The target was a SnoaL-like domain-containing protein.

Target sequence: MNLRKLLFLCLLLPAGNKIAADNKPVEETIIALERAAMDRWAKGDPDGFIELSTDDVVYIDPFLEQKFEGIDQLKELYETIRGKVEIDRYEFIRPVVQAAGGCAVLTYNFISYYKEEVHKWNCTEVYRLETSGKWKIIHTHWSLVKPLK

Starting antibody Fv, heavy (HC) and light (LC) chains each numbered sequentially: VH: EVQLVESGGGLVQPGGSLRLSCAASGFKFKFFTLNWVRQAPGKGLEWVGEIKDIPYSHTTHYAESVKGRFTISRDDSKNSLYLQMNSLKTEDTAVYYCARDDGPRLMFTGIKDRVFPWGQGTTVTVSS VL: DIVMTQTPLSLSVTPGQPASISCKSSQSLLDEYGYQLLNWVLQKPGQSPQRLIYEAKNRASGVPDRFSGSGSGTDFTLKISRVEAEDVGVYYCMQSLEGITFGQGTKLEIK

A model of the two together, with the target as the first chain:
């Protein structure tokens, strides 16, 4: 069967098929993946995000002069904090997922608490549905919410 | 454990040169800004200069009192920081410390066991 | 250059009593990310310096909770709620916004 016939057949499938799943099930899946990785991070385990990220991941945050390209640079950075990060509690605020095809963009505001420290961030995570059927992070972008006063 | 060990201090004549080293261990050296700080006998602490980590292309900055005479360099493959001191003056007599910064800032800022290591110092004496 | 001015330059304290050290900078130490880049450093007799407080109010690892930092902008304070004999030494405030600049130091003694 050639690719053209397969494409025409997919277009005739009824609504609600998993081929057209770009609604709440995808959103819940992506948020659960992010939360699971963050729970590990909060206990000083960066491997949650490393395992969730692709080999070709791109990483940007406000403290890096240049973006990181590839998982090896990210692993090296995260090794500086392995076993050292501790978050008493955190909040994902208004997490939203916009999905199209095999791509999902997660955005959220983030608050982390450690003792008397309170830090606020905004995040964009881009997930791709891999051929394995797993959603993985291909791009992470953090920005800082400047504390007032 | 995190350690910084200075070496290369000694007695030198005014106008002479000396090279200090700082050997580092126990952390991912290339992601940390490093500083030289000195203390003349009976005086307070005085910053000498810094060399940034690899994300900032090892950019250096110096105190005005040492600009043009001192050069900071690093070798991330050897976990080593250097201070090349030229045209030494008697007022450069001091104990010289290397010191590490906080490290990279990261999201989710609860860092337990946060340390700011200093070496034990190496003494430079500039006299005729 | 950012100038750091400490007061007092000398402090004599009865054991168990509080101590307070003030530091003023010639310009705001607030960085573009909202961090106050003011630090407190202690040098005990015959020892290398050690950082007690970073980002104005956060204690470094192993620093007892009787040490606290406060302040913002150009005005900062280090407090010791109950001075102990091991607290003797010279205390420096230190800005890390543009290079590093130390205050003059405050010598803490037990009377």
């Amino acid at each position: 069967m050639n690719l053209r016939k397969l494409l025409f057949l997919c277009l005739l499938l009824p609504a609600g098929n998993k081929i057209a799943a770009d609604n709440k099930p995808v959103e819940e899946t992506i948020i659960a993946l992010e939360r699971a990785a963050m729970d590990r991070w909060a206990k000083g385990d960066p491997d949650g995000f490393i395992e969730l990220s692709t080999d070709d991941v791109v990483y940007i945050d406000p403290f890096l002069e240049q973006k990181f390209e590839g998982i090896d640079q990210l692993k090296e950075l995260y090794e500086t904090i392995r076993g050292k990060v501790e978050i008493d509690r955190y909040e994902f605020i208004r997490p939203v997922v916009q999905a199209a095809g095999g791509c999902a963009v997660l955005t959220y505001n983030f608050i982390s608490y450690y003792k008397e420290e309170v830090h606020k961030w905004n995040c964009t995570e881009v997930y791709r549905l891999e051929t394995s059927g797993k959603w993985k992070i291909i791009h992470t972008h953090w920005s800082l919410v400047k504390p007032l006063k | 454990e995190v350690q910084l060990v200075e070496s290369g201090g000694g007695l030198v004549q005014p106008g002479g040169s000396l090279r200090l080293s700082c050997a580092a261990s126990g952390f991912k050296f290339k992601f940390f800004t490093l500083n030289w700080v000195r203390q003349a006998p009976g005086k307070g602490l005085e910053w000498v200069g810094e060399i940034k980590d690899i994300p900032y292309s090892h950019t250096t900055h110096y105190a005005e009192s040492v600009k043009g005479r001192f050069t900071i360099s690093r070798d991330d493959s050897k976990n080593s920081l250097y201070l090349q001191m030229n045209s030494l003056k008697t007022e450069d007599t001091a104990v010289y410390y290397c010191a590490r910064d906080d490290g990279p800032r990261l999201m989710f800022t609860g860092i337990k066991d946060r340390v700011f290591p200093w070496g034990q110092g190496t003494t430079v004496t500039v006299s005729s | 250059d950012i100038v750091m001015t400490q007061t007092p330059l000398s402090l004599s304290v009865t054991p168990g009593q509080p101590a307070s050290i003030s530091c003023k900078s010639s310009q705001s130490l607030l960085d573009e990310y909202g961090y106050q880049l003011l630090n407190w450093v202690l040098q005990k007799p015959g020892q290398s310096p050690q950082r007690l407080i970073y980002e104005a109010k956060n204690r470094a690892s192993g620093v007892p909770d009787r040490f606290s930092g406060s302040g913002s902008g150009t005005d900062f304070t280090l407090k010791i709620s109950r001075v102990e004999a091991e607290d003797v030494g010279v205390y420096y405030c230190m800005q890390s916004l543009e290079g590093i600049t130390f205050g003059q130091g405050t010598k803490l003694e037990i009377k």

All structures and binding outcomes here were computed, not measured.

In round 1, HC K30H, HC T109Q and LC Y35Q were predicted to disfavor binding relative to the starting design. HC H30 traded lysine's salt bridge to target E76 for a hydrogen bond. HC Q109 still rested against target H119, but LC Q35 only grazed that residue, where tyrosine had packed. Losing the charge pair or the aromatic contact could have explained the setback.

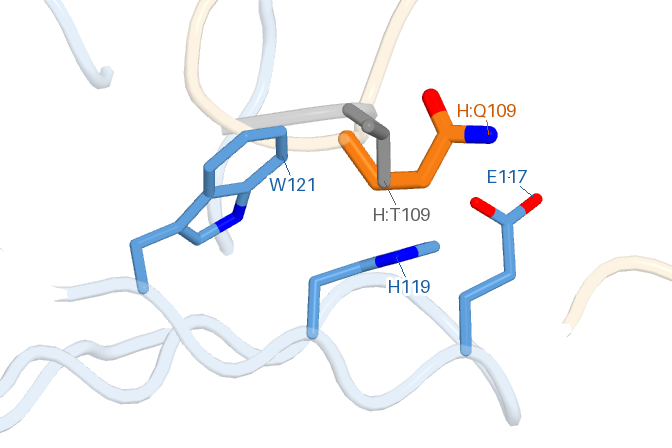
HC T109Q near target E117, H119 and W121, with the old side chain gray, the new one orange and target residues blue. Only one of the repeated predictions is pictured each time, with dashes for its possible hydrogen bonds; the description keeps to bonds found in a majority of the models.

The round 2 variant, with HC Y56R, HC G110R and LC Y35H, was predicted to bind about as tightly as the current lead, still the starting design. HC R56 reproduced tyrosine's contacts with target F63 and E65. HC R110 kept glycine's backbone hydrogen bond to target E86, adding packing on target Y114 and a salt bridge to target E117. However, LC H35 and HC T109 no longer packed against target H119, perhaps offsetting those gains.

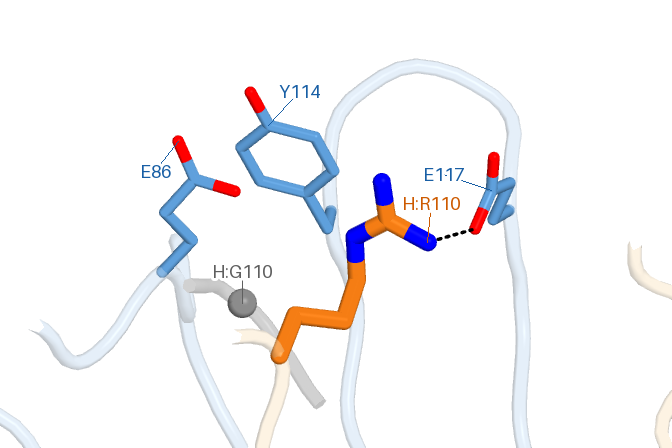
HC G110R beside target E86, Y114 and E117.

With HC Y56E and HC G110R in place for round 3, the binder roughly matched the current lead in predicted binding. HC R110 now formed salt bridges to both target E86 and E117. HC E56 lost the hydrogen bond to the target F63 backbone and only brushed target E65, a fellow acid. The swaps may have cancelled out, and neither was kept.

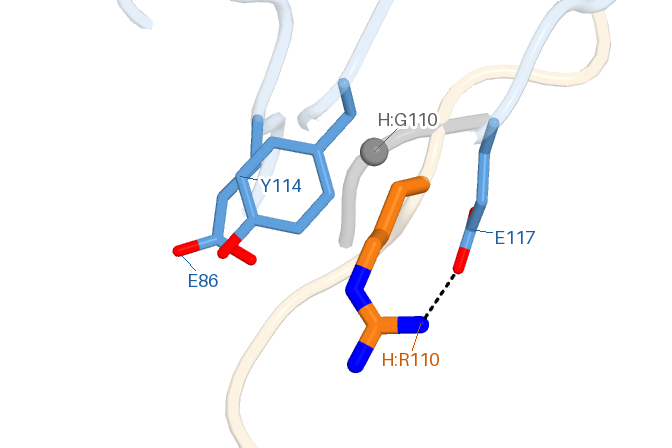
HC G110R with target E86, Y114 and E117.

As for round 4's HC P55L, HC T109S and LC Y33F, the binder ended up with better predicted binding. In CDR-H2, HC L55 reached target F68, whereas proline had met target L64. The smaller HC S109 lay against target V85 instead of H119. LC F33 gave up tyrosine's hydrogen bond to the target P62 backbone, but its ring packed against target P62, F63 and L144. Better hydrophobic fit was a plausible cause, though no swap was isolated. All three entered the current lead.

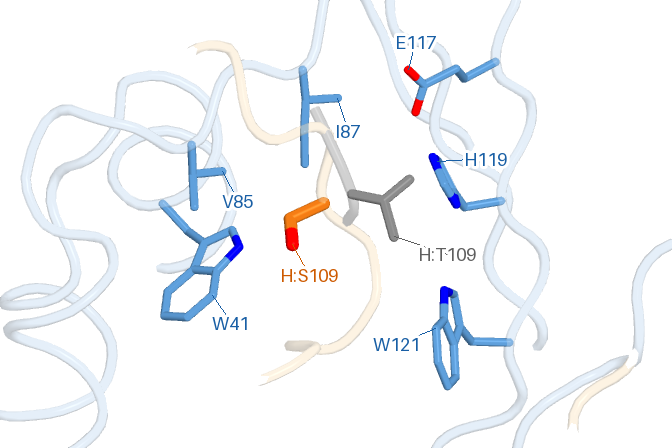
HC T109S among target W41, V85, I87 and H119.

For HC M107A and HC F108A in round 5, the computed verdict was improved binding. These CDR-H3 residues sat in an aromatic pocket of the target. HC A107 retained methionine's contacts with target W121 and W142 and gained a backbone hydrogen bond to target D61. HC A108 shed the ring's packing on target M38, W41 and W121 but still met target F110 and W142, while its backbone hydrogen bond moved from target S112 to W41. Smaller side chains may have let the backbone settle more favorably. Both alanines were carried forward.

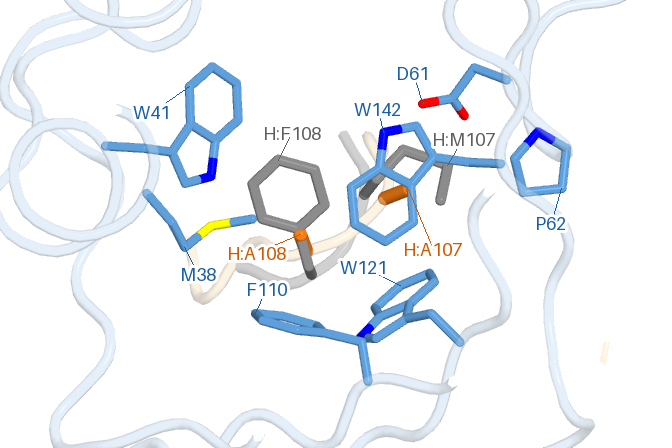
HC M107A and HC F108A among target W41, D61, F110, W121 and W142.

In round 6, the variant carrying HC A107P and LC F33Y was expected to associate with the target about as readily as the current lead. HC P107, lacking an amide hydrogen, lost the bond to target D61 but packed against target D61, F63, W121 and W142, which perhaps compensated. LC Y33 met target F63 and L144 as phenylalanine had. The current lead stood.

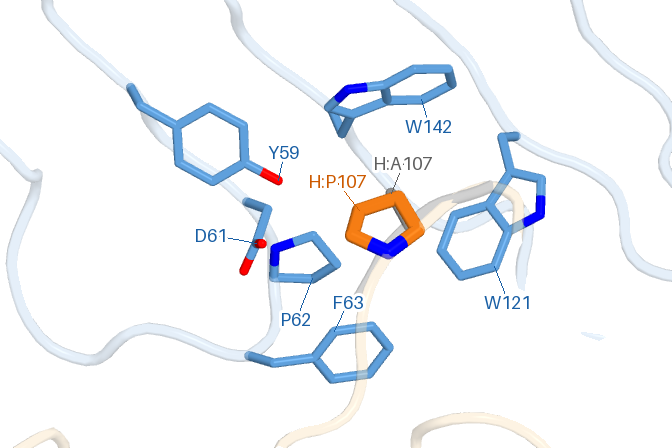
HC A107P near target D61, F63, W121 and W142.

In round 7, HC Y56D, HC S109R and LC F33V were predicted to disfavor binding strongly. HC D56 replaced tyrosine's packing on target E65 with a negative charge close to that acid. HC R109 still touched target V85, and LC V33 kept target F63 and L144 while adding W121, but HC I111 lost target I81 and K84. Repulsion and a loosened CDR-H3 may both have contributed. The swaps were dropped.

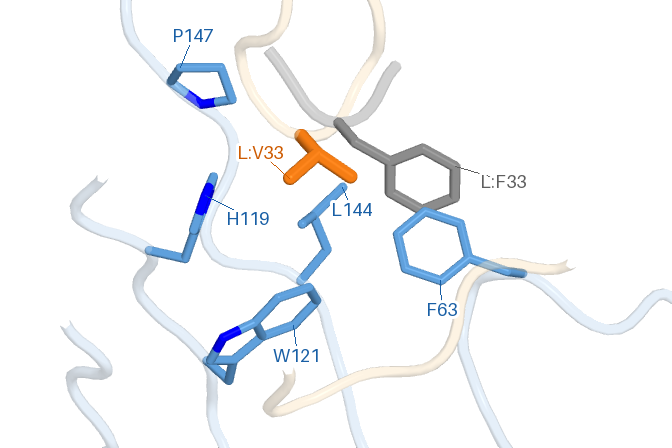
LC F33V near target F63, W121 and L144, with the old binder laid onto the new pose.

The round 8 variant, with HC L106K and LC Y35F, was modelled to bind less tightly than the current lead. HC L106 had nestled among target L64, L77, Y78 and I81. Lysine kept only Y78 from that patch, turning to hydrogen-bond with target Y59 and form a salt bridge with target D61. LC F35 lost tyrosine's packing on target F63 and P147 and scarcely reached target H119. The new polar bonds probably did not repay the lost packing and the cost of burying a charge, and neither swap was retained.

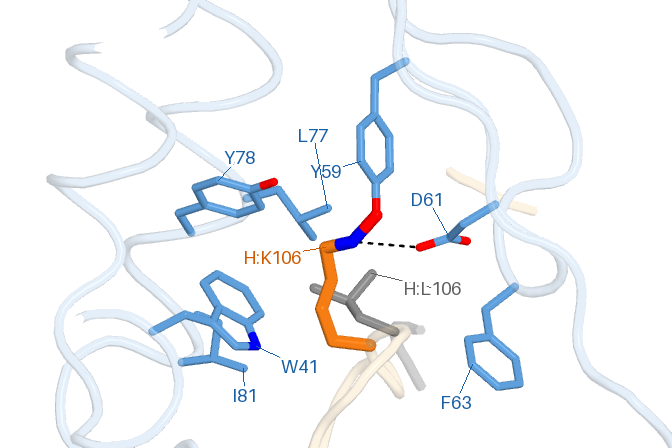
HC L106K among target Y59, D61, L77, Y78 and I81.

With HC A108F and LC F33Y in place for round 9, the binder underperformed the current lead in predicted binding. HC F108 regained target M38 and W121, but its backbone bonded to target S112 again instead of W41. LC Y33 recovered its hydrogen bond to the target P62 backbone. Since that tyrosine had been tolerated in round 6, bulk at HC 108 seemed the likelier cause, though it was not tested alone. Both reversions were discarded.

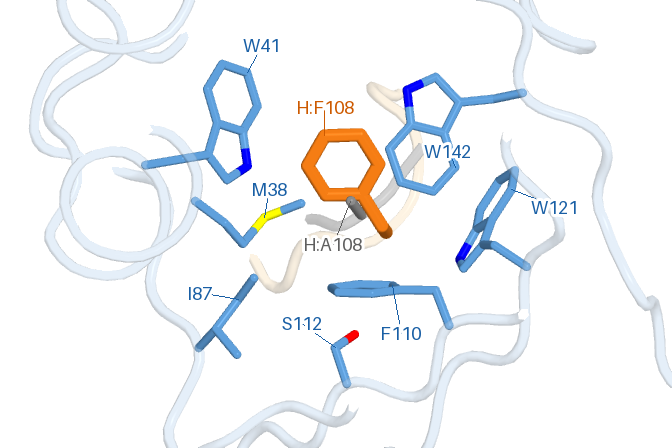
HC A108F among target M38, W41, F110, S112 and W142.

As for round 10's HC Y56K and HC G110P, the binder came out with better predicted binding. HC K56 left target E65 and had no stable partner. HC P110 preserved the backbone hydrogen bond to target E86 and added packing against target I87 and Y114. Proline may also have stiffened the loop, and lysine may have suited the acidic surroundings from a distance. Both joined the current lead.

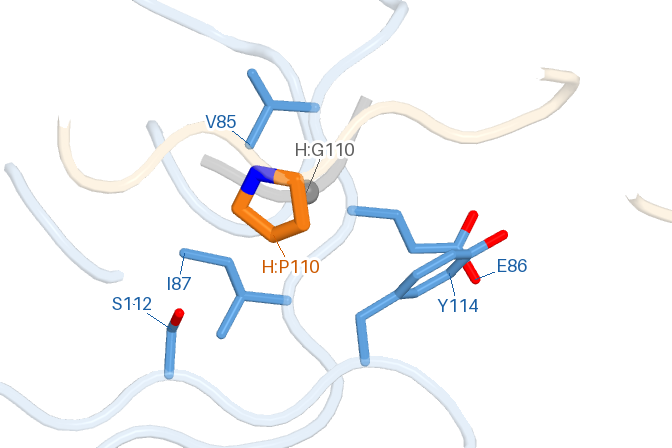
HC G110P beside target E86, I87 and Y114.

For HC K28I, LC A56V and LC N58K in round 11, the computed verdict was improved binding. In CDR-H1, HC I28 lay across both E79 and T80 on the target helix, where lysine had met only E79. In CDR-L2, LC K58 added a salt bridge to asparagine's contact with target E117. LC 56 made no lasting target contact before or after, so the other two swaps offered the more direct explanation. All three were carried forward.

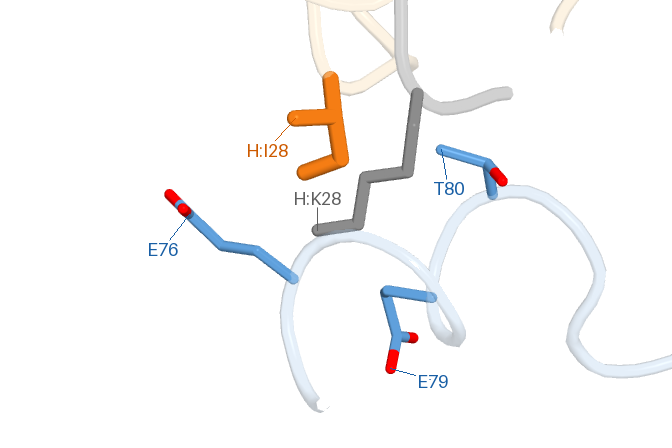
HC K28I beside target E76, E79 and T80.

In round 12, the variant carrying HC L106Y, LC F33M and LC G34A was expected to associate about as readily as the current lead. HC Y106 kept target L77 and I81 and hydrogen-bonded to target T80, but lost target L64 and Y78. LC M33 added target H119 and W121 to phenylalanine's contacts, and LC A34 settled against target P147, which glycine had only skimmed. These CDR-L1 gains may have balanced the losses. The current lead was unchanged.

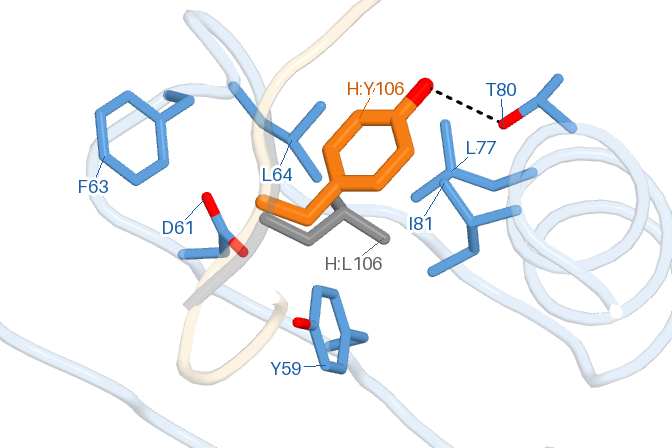
HC L106Y among target L64, L77, T80 and I81.

In round 13, HC R105F, HC A108G and LC L30D were predicted to disfavor binding. HC F105 leaned on target F63 as arginine had, and LC 30 had no stable target contact in either form. HC G108 lost the backbone hydrogen bond to target W41 and the packing on target F110 and W142, suggesting that alanine's methyl group had helped seat the loop. None was kept.

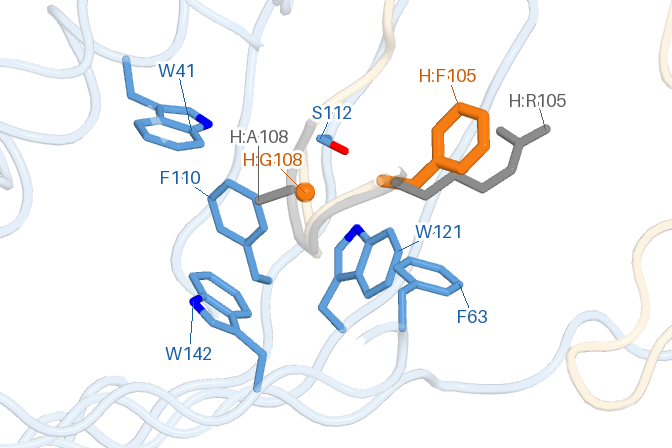
HC A108G and HC R105F near target W41, F63, F110 and W142.

The round 14 variant, with HC L106Y and LC F33Y, was predicted to bind less tightly than the current lead. HC Y106 again exchanged target L64 and Y78 for a hydrogen bond to target T80, and LC Y33 bonded to the target P62 backbone. Meanwhile HC A107 lost its bond to target D61, and HC I111 left target I81. The larger residue at HC 106 may have unsettled CDR-H3, here without round 12's compensating contacts. Both swaps were dropped.

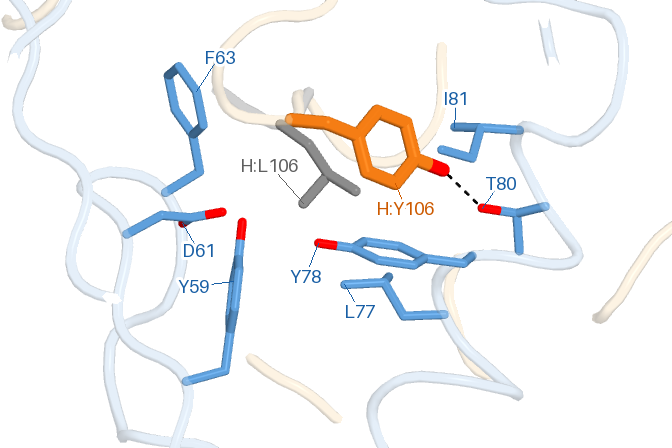
HC L106Y near target D61, L77, Y78, T80 and I81.

The best design came from round 11, with predicted binding far better than the start and a confidently modelled interface. It carried HC K28I, P55L, Y56K, M107A, F108A, T109S and G110P, plus LC Y33F, A56V and N58K.

Final sequence: VH: EVQLVESGGGLVQPGGSLRLSCAASGFIFKFFTLNWVRQAPGKGLEWVGEIKDILKSHTTHYAESVKGRFTISRDDSKNSLYLQMNSLKTEDTAVYYCARDDGPRLAASPIKDRVFPWGQGTTVTVSS VL: DIVMTQTPLSLSVTPGQPASISCKSSQSLLDEFGYQLLNWVLQKPGQSPQRLIYEVKKRASGVPDRFSGSGSGTDFTLKISRVEAEDVGVYYCMQSLEGITFGQGTKLEIK

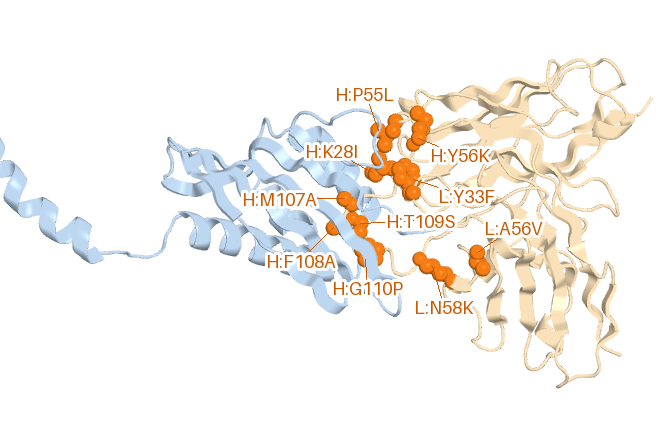
The final complex, with the target pale blue, the binder pale orange and side chains that differ from the start as orange spheres.

Because swaps came in groups, the preferences at single positions remained inferences. The predictions favored an interface carried by CDR-H3: leucine at HC 106 against target L64, L77, Y78 and I81; small residues at HC 107 and 108, with backbones bonded to target D61 and W41; and proline at HC 110, with HC I111 and K112, along the target loop from G83 to I87. Around that core they favored hydrophobic HC I28, HC F31 and HC L55 on the target helix and target F68, LC F33 on target F63 and L144, and lysines at HC 30 and LC 58 opposite target E76 and E117. They went against designs with aspartate at HC 56, lysine at HC 106, or either phenylalanine or glycine at HC 108, and showed no gain with tyrosine at HC 106.